The target was a cupin domain-containing protein from Halobacteria, and the sequence used may represent a single domain of it. The binder was a nanobody (VHH) of 116 residues.

Target sequence: MTERMRNGSEGLTAESASSQVIENPIAGEQVTFLRRRDDTDGELVELELVAEPFAAGPPEHVHDHQEERFEILAGSVTGTLDGEPFTATAGDSLVVSAGTPHRWWNDGEEELRARVEVRPALEIAEFLETVYGLAADGKTNAKGIPNPLQMAVIADHYWETNHLVSPPAPIQKLVFSLLAPLGRLVGYRAFYPEYSSRSDRVD

Starting nanobody sequence: QVQLQESGGGLVQAGGSLRLSCAASGNISRLETYGWYRQAPGKEREFVAGIIVTITKYADSVKGRFTISRDNAKNTVYLQMNSLKPEDTAVYYCAAEDSVTQEFYWGQGTQVTVSS

Computed backbone of the complex, before any changes:
């Protein structure tokens, strides 16, 4: 069931909103955080997504404990929800229930713009900052994937926020639980303060 | 409380070998991952080798020359260092990760000096 979400209030000034922007040049994506975990006492993260024409989007993934609500503001999005194809255009809304495997991409000739709410917040903002920061810093391959140890540290830490659908979850958990400690020992981290979009955060 | 104690450092000629040991004691039940780091004068501490269960990782500069291993019965981790070079000269530190908090415990270090 498609549901429309309306929250147009701005939680930050224009200058602060500029500092809340992250970009992933490998993926052709930009995210602007409108409200984060601390702004909502953990209830949600609200963000605006911009994806370039033909952006490939993320691989198929699942949020075991989060609902995502998309409002399409411009362009179109194509994807799958639990294996079922969908397309949405400006004015449409989508709800991805917790535990639903999904994937999206922009196979249109126009820029996709969407307002997204993720409930509860968990660490989705930090996850995005880390993945986007590594890509922008040249620390990923051409598909936006970091080396296996960095990937393991990220996947292990953020497992409760999201994880890939394939390979099967028990195999992923075993592999990442063994590799992540080695990754941390090498110096890879799940969060990099230098990639945080909130440069003026309190200590 | 966790204590890590390194031993086996010393002076050795280039091309020689040393075996470092790291004995873990105290509340070590949550220590699953162990590693070795080194720090040369004026340089930052750098990763040398790590082990979890039987899975190992090595810094590129030591691959093929150094071997990390663990004796679970003795709660001791070893670093076998072969074909030593002057650039291996450093203080070598043992480290272990608390599997719950992900904080690291460090030993006091043992000096390895490789003369040319």
């Amino acid at each position: 069931m498609t549901e429309r979400m309306r929250n147009g209030s701005e939680g930050l000034t224009a200058e602060s909103a500029s500092s809340q922007v992250i970009e992933n040049p490998i993926a052709g994506e930009q995210v602007t955080f409108l409200r984060r975990r601390d702004d909502t006492d953990g209830e949600l993260v609200e963000l605006e997504l911009v994806a370039e024409p033909f952006a490939a989007g993320p691989p198929e993934h699942v949020h075991d404990h989060q609902e995502e609500r998309f409002e399409i503001l411009a362009g179109s999005v194509t994807g799958t929800l639990d294996g079922e194809p969908f397309t949405a255009t400006a004015g449409d809304s989508l709800v991805v229930s917790a535990g639903t495997p999904h994937r999206w991409w922009n196979d249109g000739e126009e820029e996709l713009r969407a307002r997204v709410e993720v409930r509860p917040a968990l660490e989705i903002a930090e996850f995005l900052e880390t993945v986007y920061g590594l890509a922008a810093d040249g620390k990923t391959n051409a598909k936006g994937i970091p080396n296996p140890l960095q990937m393991a540290v990220i996947a292990d830490h953020y497992w409760e926020t999201n994880h890939l659908v394939s390979p099967p979850a028990p195999i992923q958990k075993l592999v990442f639980s063994l590799l992540a400690p080695l990754g941390r020992l090498v110096g890879y981290r799940a969060f990099y303060p230098e990639y945080s979009s909130r440069s003026d955060r309190v200590d | 409380q966790v204590q890590l104690q390194e031993s086996g450092g010393g002076l050795v000629q280039a091309g020689g070998s040393l075996r470092l040991s790291c004995a873990a004691s105290g509340n070590i039940s949550r220590l699953e991952t162990y590693g070795w780091y080194r720090q040369a004068p004026g340089k930052e501490r750098e990763f040398v080798a790590g082990i979890i269960v039987t899975i190992t990782k090595y810094a590129d500069s030591v691959k093929g020359r150094f071997t990390i291993s663990r004796d679970n019965a003795k709660n001791t981790v070893y670093l076998q260092m072969n074909s030593l070079k002057p650039e291996d000269t450093a203080v070598y530190y043992c480290a272990a990760e608390d599997s719950v908090t992900q904080e690291f415990y460090w030993g006091q270090g043992t000096q390895v000096t490789v003369s040319s």

Residues were numbered sequentially along each chain, without an antibody numbering scheme. The site on the target was helical and largely hydrophobic, comprising L149 together with S177, L178, L179, P181, L182, R184, L185 and V186.

In the starting nanobody, T33 of CDR1 rested against target P181. In CDR2, I52 lay on target L178, P181 and L182, I55 on L178 and L182, and K57 on L149. Framework F47 covered target L185 and V186, while framework Y37 touched L185 and hydrogen-bonded to its backbone. CDR3 gathered around target R184: E97 formed a salt bridge with it, Q102 lay against it, and F104 touched both it and L185.

Each design was made from the best one so far, the incumbent, and compared with it. All structures and binding outcomes were computed predictions, and none was tested by experiment.

## Design 1: E32D

The E32D variant's predicted engagement with the target faded. The substitution shortened an acidic CDR1 side chain by a methylene group while keeping its charge. Neither glutamate nor aspartate made a lasting contact with the target, so the contacts did not explain the loss.

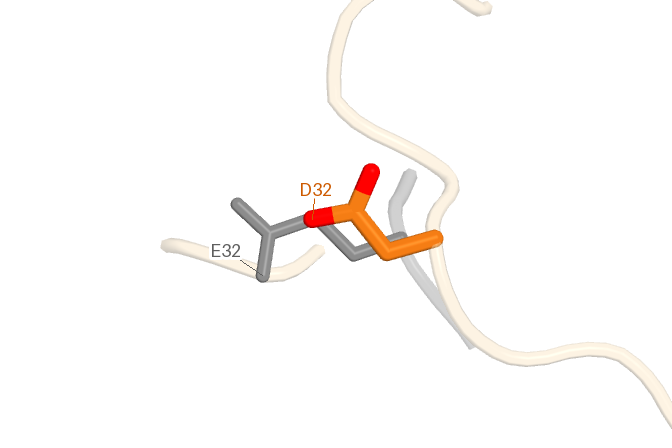
The E32D substitution, with no target residue near enough to draw; close-ups show the old side chain in gray, the new one in orange and target residues in blue. Dashes in these pictures mark polar contacts in a single prediction; the text counts only contacts that most of the models share.

## Design 2: I52V

Predicted affinity for the target after I52V was essentially unchanged. Valine, smaller than isoleucine by a carbon, kept this CDR2 position against target P181 and L182 but no longer reached L178. The hydrophobic contact between I52 and L178 therefore appeared to contribute little. The starting design remained the incumbent.

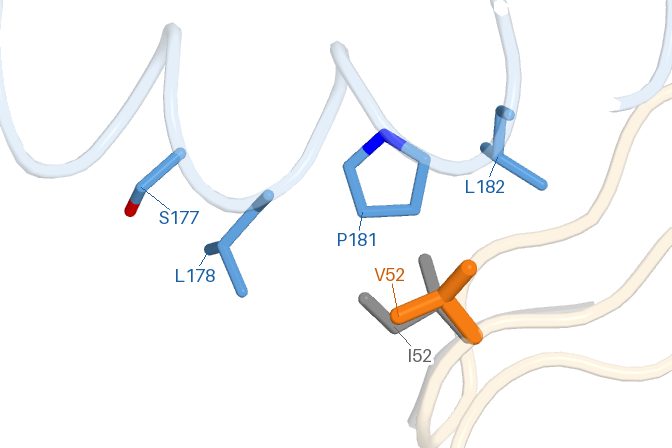
The I52V substitution beside target S177, L178, P181 and L182.

## Design 3: Q102W

Set against the incumbent, the Q102W variant was predicted to bind far more weakly. The CDR3 glutamine had lain against target R184, and with tryptophan in its place the nanobody could not be positioned reliably on the target. An indole ring can stack on arginine, but here it may have been too bulky or rigid to replace a flexible, polar side chain.

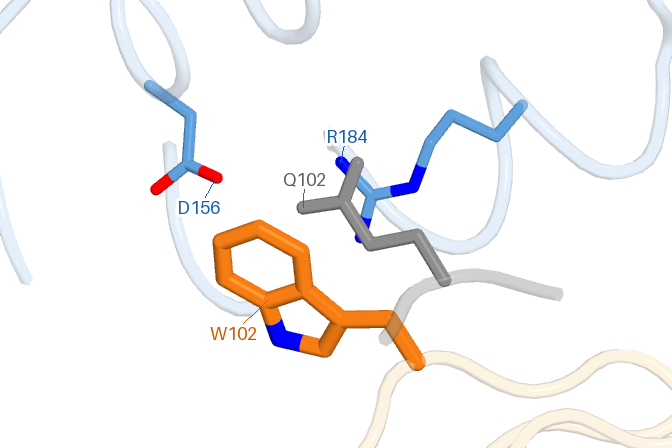
The Q102W variant superimposed on the incumbent's pose, with target D156 and R184.

## Design 4: Y34H/V53I

On this prediction, Y34H/V53I would make binding weaker. Position 34 in CDR1 only grazed target L185, and position 53 in CDR2 only grazed target L178, both before and after substitution. These marginal contacts offered no explanation, and the effects of the two changes could not be separated.

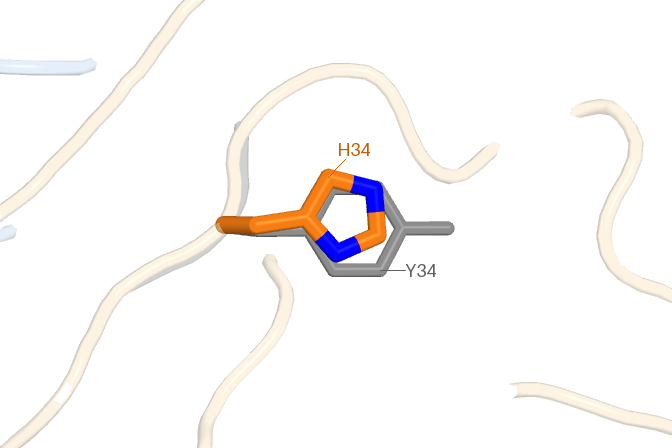
The Y34H substitution, with no target residue close enough to be shown.

## Design 5: G50W

The G50W variant's modelled engagement with the target fell sharply. G50 in CDR2 had sat just within reach of target L182 and L185, and the variant yielded no dependable binding arrangement. Because glycine has no side chain, it probably left room for the target helix to approach closely, room that tryptophan would have filled.

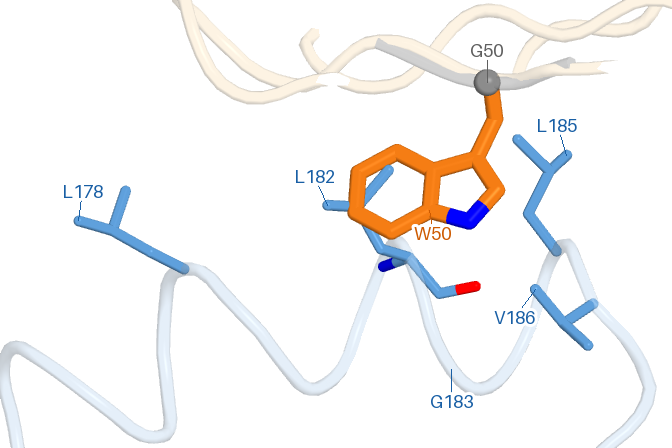
The G50W variant overlaid on the incumbent's pose, with target L178, L182, G183, L185 and V186.

## Design 6: T33S/F104K

Computed affinity after T33S/F104K was reduced. S33 in CDR1 stayed against target P181, added a hydrogen bond to its backbone and reached L185. K104 in CDR3 still touched target L185, but exchanged the phenylalanine's packing against R184 for a hydrogen bond to that residue's backbone. In the framework, Y37 gained a hydrogen bond to the backbone of target V186, while both Y37 and F47 lost their packing against L185.

The added hydrogen bonds apparently did not make up for the lost aromatic packing, although neither substitution could be blamed individually.

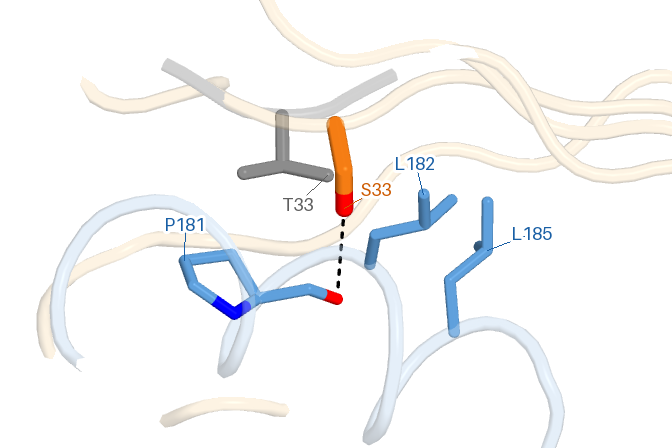
The T33S substitution beside target P181, L182 and L185.

## Design 7: I52R

Compared with the incumbent, the I52R variant was predicted to bind more tightly. Arginine preserved the contacts with target P181 and L182, and formed a hydrogen bond to the backbone of L178, against which isoleucine had only packed. Its aliphatic stem probably served the hydrophobic surface while its polar tip supplied an interaction that neither the isoleucine nor the valine side chain could make. I52R was carried forward in the new incumbent.

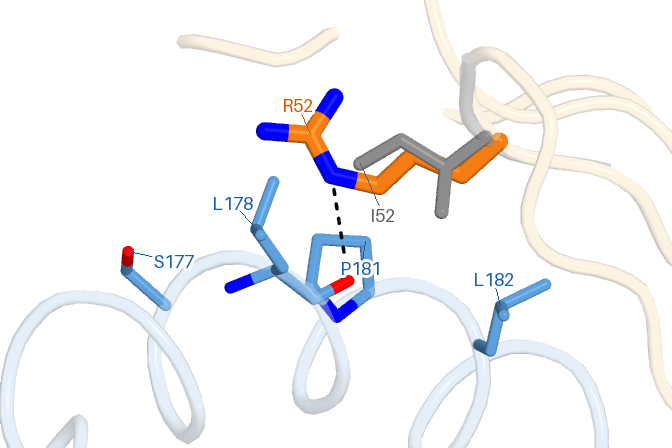
The I52R substitution with target S177, L178, P181 and L182.

## Design 8: G50D

According to the prediction, G50D would make binding much weaker. The glycine had made only glancing contact with target L182 and L185, and no trustworthy complex emerged with aspartate. A carboxylate is costly to bury against leucines, but since uncharged tryptophan had also fared badly, lack of space was the simpler common explanation.

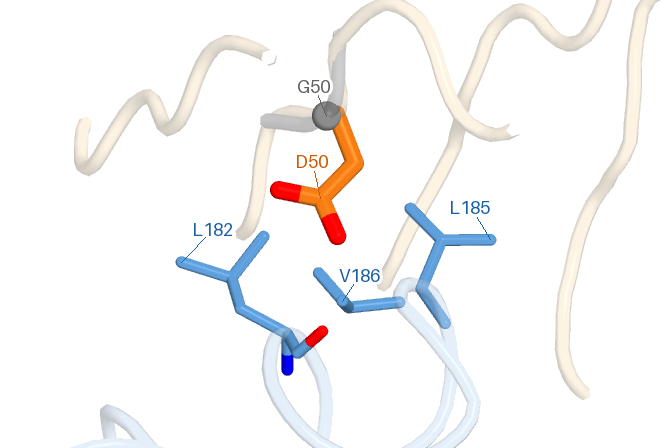
The G50D variant placed on the incumbent's pose, with target L182, L185 and V186.

## Design 9: Q102W

Tried again with R52 present, Q102W greatly diminished the predicted engagement with the target. This time the complex could be modelled, and tryptophan lay against target R184 as glutamine had, while binder T33 lost a contact it made with target L182 in the incumbent. That modest change did not readily account for so large a loss, but tryptophan had now been disfavored in both backgrounds.

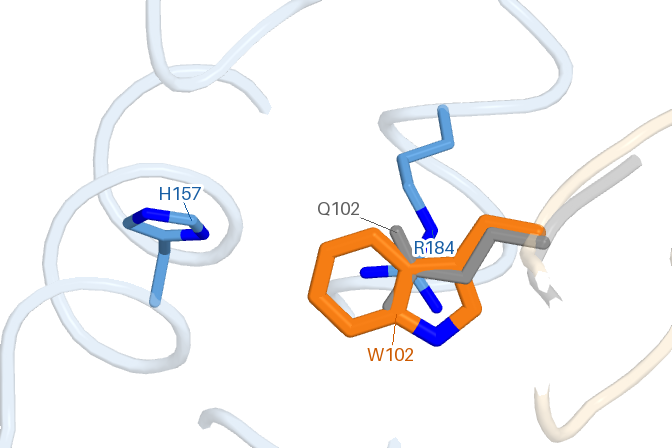
The Q102W substitution beside target H157 and R184.

## Design 10: T33V/G50D

Expected affinity after T33V/G50D was greatly reduced. In the incumbent, T33 rested on target P181 and L182, and G50 skimmed L182 and L185; the variant's placement was too uncertain to assign contacts. G50D had already caused a large loss by itself, so this design revealed little about valine at position 33.

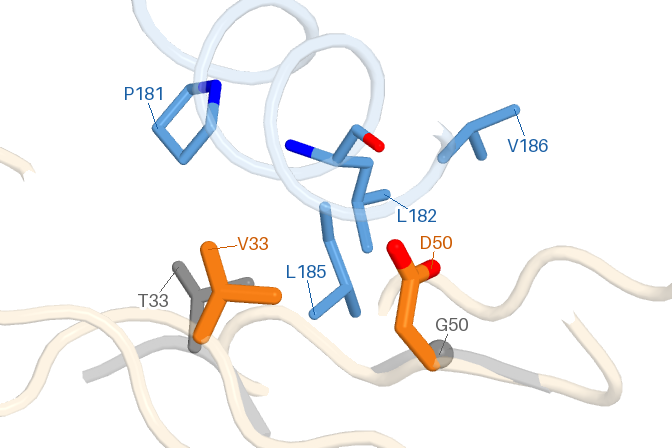
The T33V/G50D variant superimposed on the incumbent's pose, with target P181, L182, L185 and V186.

## Design 11: T33V/F104W

Relative to the incumbent, the T33V/F104W variant was computed to bind far more weakly. T33 had contacted target P181 and L182, and F104 had contacted target R184 and L185, but neither replacement could be located with confidence. Valine swapped the threonine hydroxyl for a methyl group, and tryptophan enlarged the aromatic side chain. The missing hydroxyl, the added bulk or both may have been responsible.

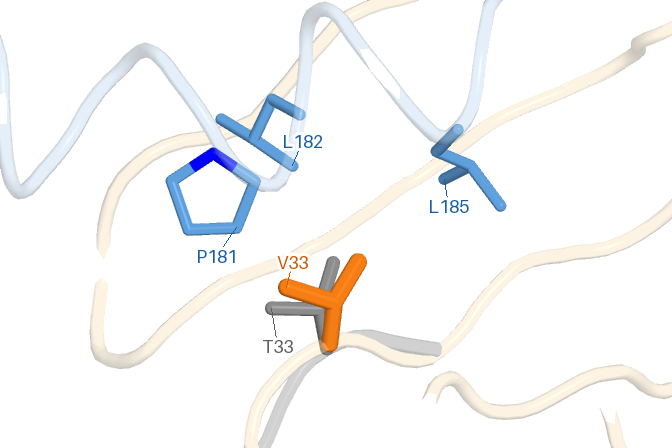
The T33V substitution with target P181, L182 and L185.

## Design 12: K57F

On this prediction, K57F would make binding little different. Phenylalanine retained the CDR2 lysine's contact with target L149 and extended to V186. Although the ring was chemically suited to these nonpolar residues, the broader contact brought no evident benefit, and the incumbent kept K57.

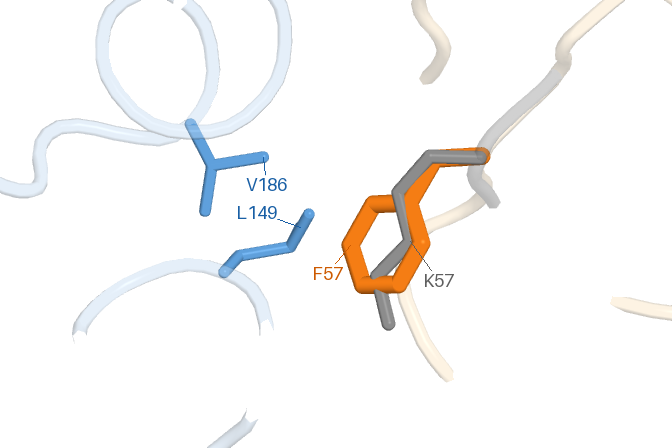
The K57F substitution beside target L149 and V186.

## Design 13: I55L/F104Y

The I55L/F104Y variant's predicted engagement with the target intensified. In CDR2, I55 had lain against target L178, L179 and L182, and leucine kept all but L179. In CDR3, tyrosine stayed on target L185 and gave up packing against R184, but hydrogen-bonded to the backbone of both residues. Binder K57 also gained contact with target V186.

Tyrosine plausibly helped by adding a hydrogen-bonding group while retaining a ring the size of phenylalanine's, which neither lysine nor tryptophan had done. However, no design isolated it from I55L. Both substitutions joined I52R in the incumbent.

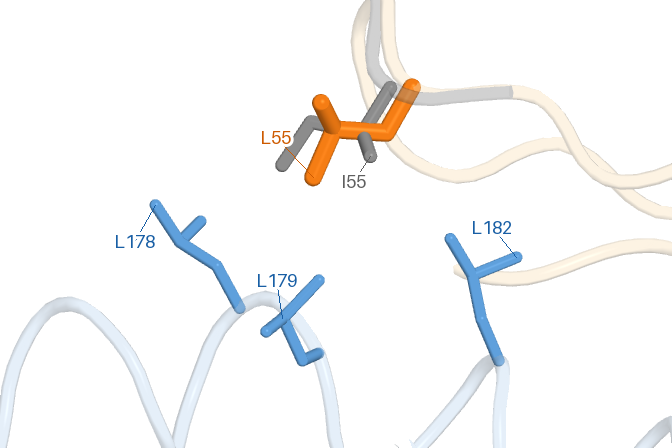
The I55L substitution with target L178, L179 and L182.

## Design 14: T33I

Predicted affinity after T33I was severely reduced. In the new incumbent T33 sat against target P181 and L185, whereas the isoleucine variant settled into no reliable pose. As a lone substitution, it suggested that this position poorly tolerated a larger, wholly nonpolar residue despite its hydrophobic partners. The designs containing T33V were consistent with a role for the hydroxyl, though they could not establish one.

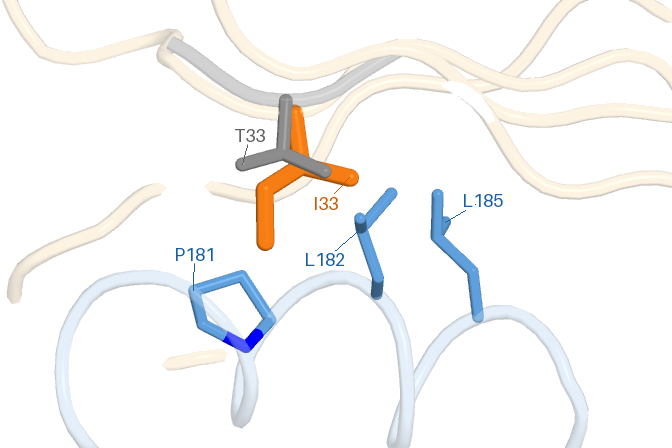
The T33I variant overlaid on the incumbent's pose, with target P181, L182 and L185.

## Design 15: K57I

Against the incumbent, the K57I variant was modelled as the tighter binder. Lysine had touched target L149 and V186; isoleucine kept V186 and exchanged L149 for L182, while binder L55 lost its contact with target L178. Since phenylalanine had made little difference in an earlier background, removing the charge was probably not the whole explanation. The compact, branched side chain seemed to fit better against L182 and V186, which lay about a helical turn apart. K57I was carried forward.

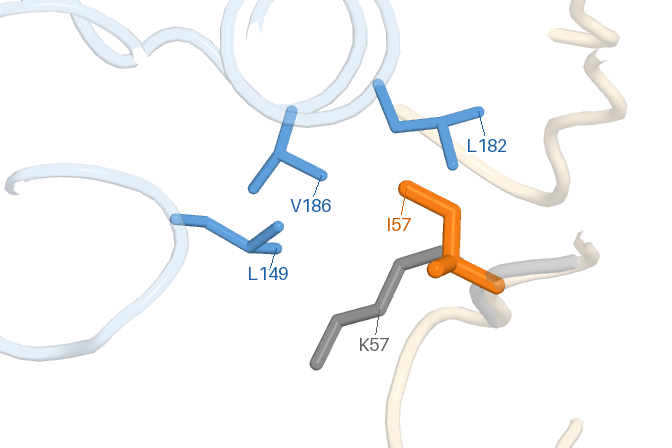
The K57I substitution beside target L149, L182 and V186.

## Design 16: I51L/I57P

By this prediction, I51L/I57P would make binding weaker. Position 51 in CDR2 remained at the margin of target L182 and L185. Proline at position 57 held on to target L182 but lost V186, and binder L55 regained target L178. The lost V186 contact or proline's restriction of the backbone may have caused the decline, although an effect of I51L could not be excluded. The incumbent was retained.

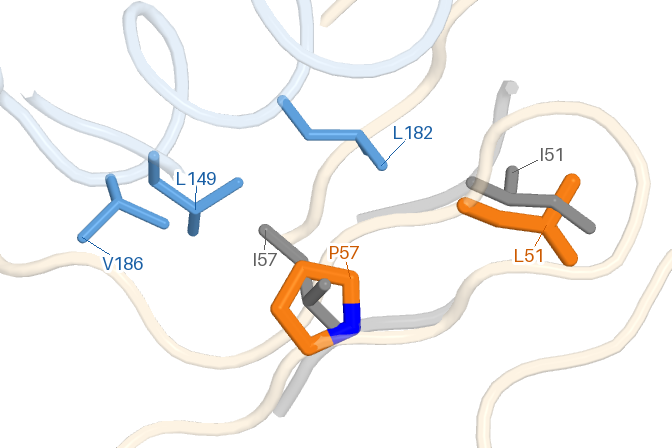
The I51L/I57P substitutions with target L149, L182 and V186.

## The final design and the target's preferences

The best design was design 15, which carried I52R/I55L/K57I/F104Y. Its interface was modelled with confidence, and it was predicted to bind far better than the starting nanobody.

Final nanobody sequence: QVQLQESGGGLVQAGGSLRLSCAASGNISRLETYGWYRQAPGKEREFVAGIRVTLTIYADSVKGRFTISRDNAKNTVYLQMNSLKPEDTAVYYCAAEDSVTQEYYWGQGTQVTVSS

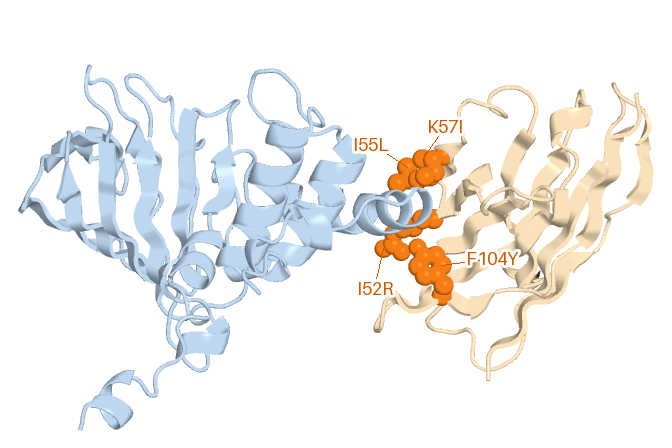
The whole final complex, with the target in pale blue, the binder in pale orange and the side chains changed by I52R/I55L/K57I/F104Y as orange spheres.

The predictions favored a binder that covered the hydrophobic helix closely while hydrogen-bonding to its backbone. Binder R52 did both, lying along target L178, P181 and L182 and bonding to the L178 backbone. Binder Y37 and Y104 each combined aromatic packing with a backbone hydrogen bond at target L185, and F47 covered target L185 and V186. Branched aliphatic residues suited binder positions 55 and 57, both meeting target L182 and I57 also reaching V186, although L55 and Y104 were supported only as a pair. Target R184 was met by acidic E97 and polar Q102. The roles of Y37, F47 and E97 rested on contacts alone, as none was varied.

The predictions also favored keeping glycine at binder position 50 and threonine at 33. They argued against a bulky or acidic side chain at 50, a larger nonpolar one at 33, tryptophan at 102 and, less certainly, proline at 57 and lysine or tryptophan at 104. New hydrogen bonds accompanied better predicted binding only where the aromatic packing around target L185 was preserved.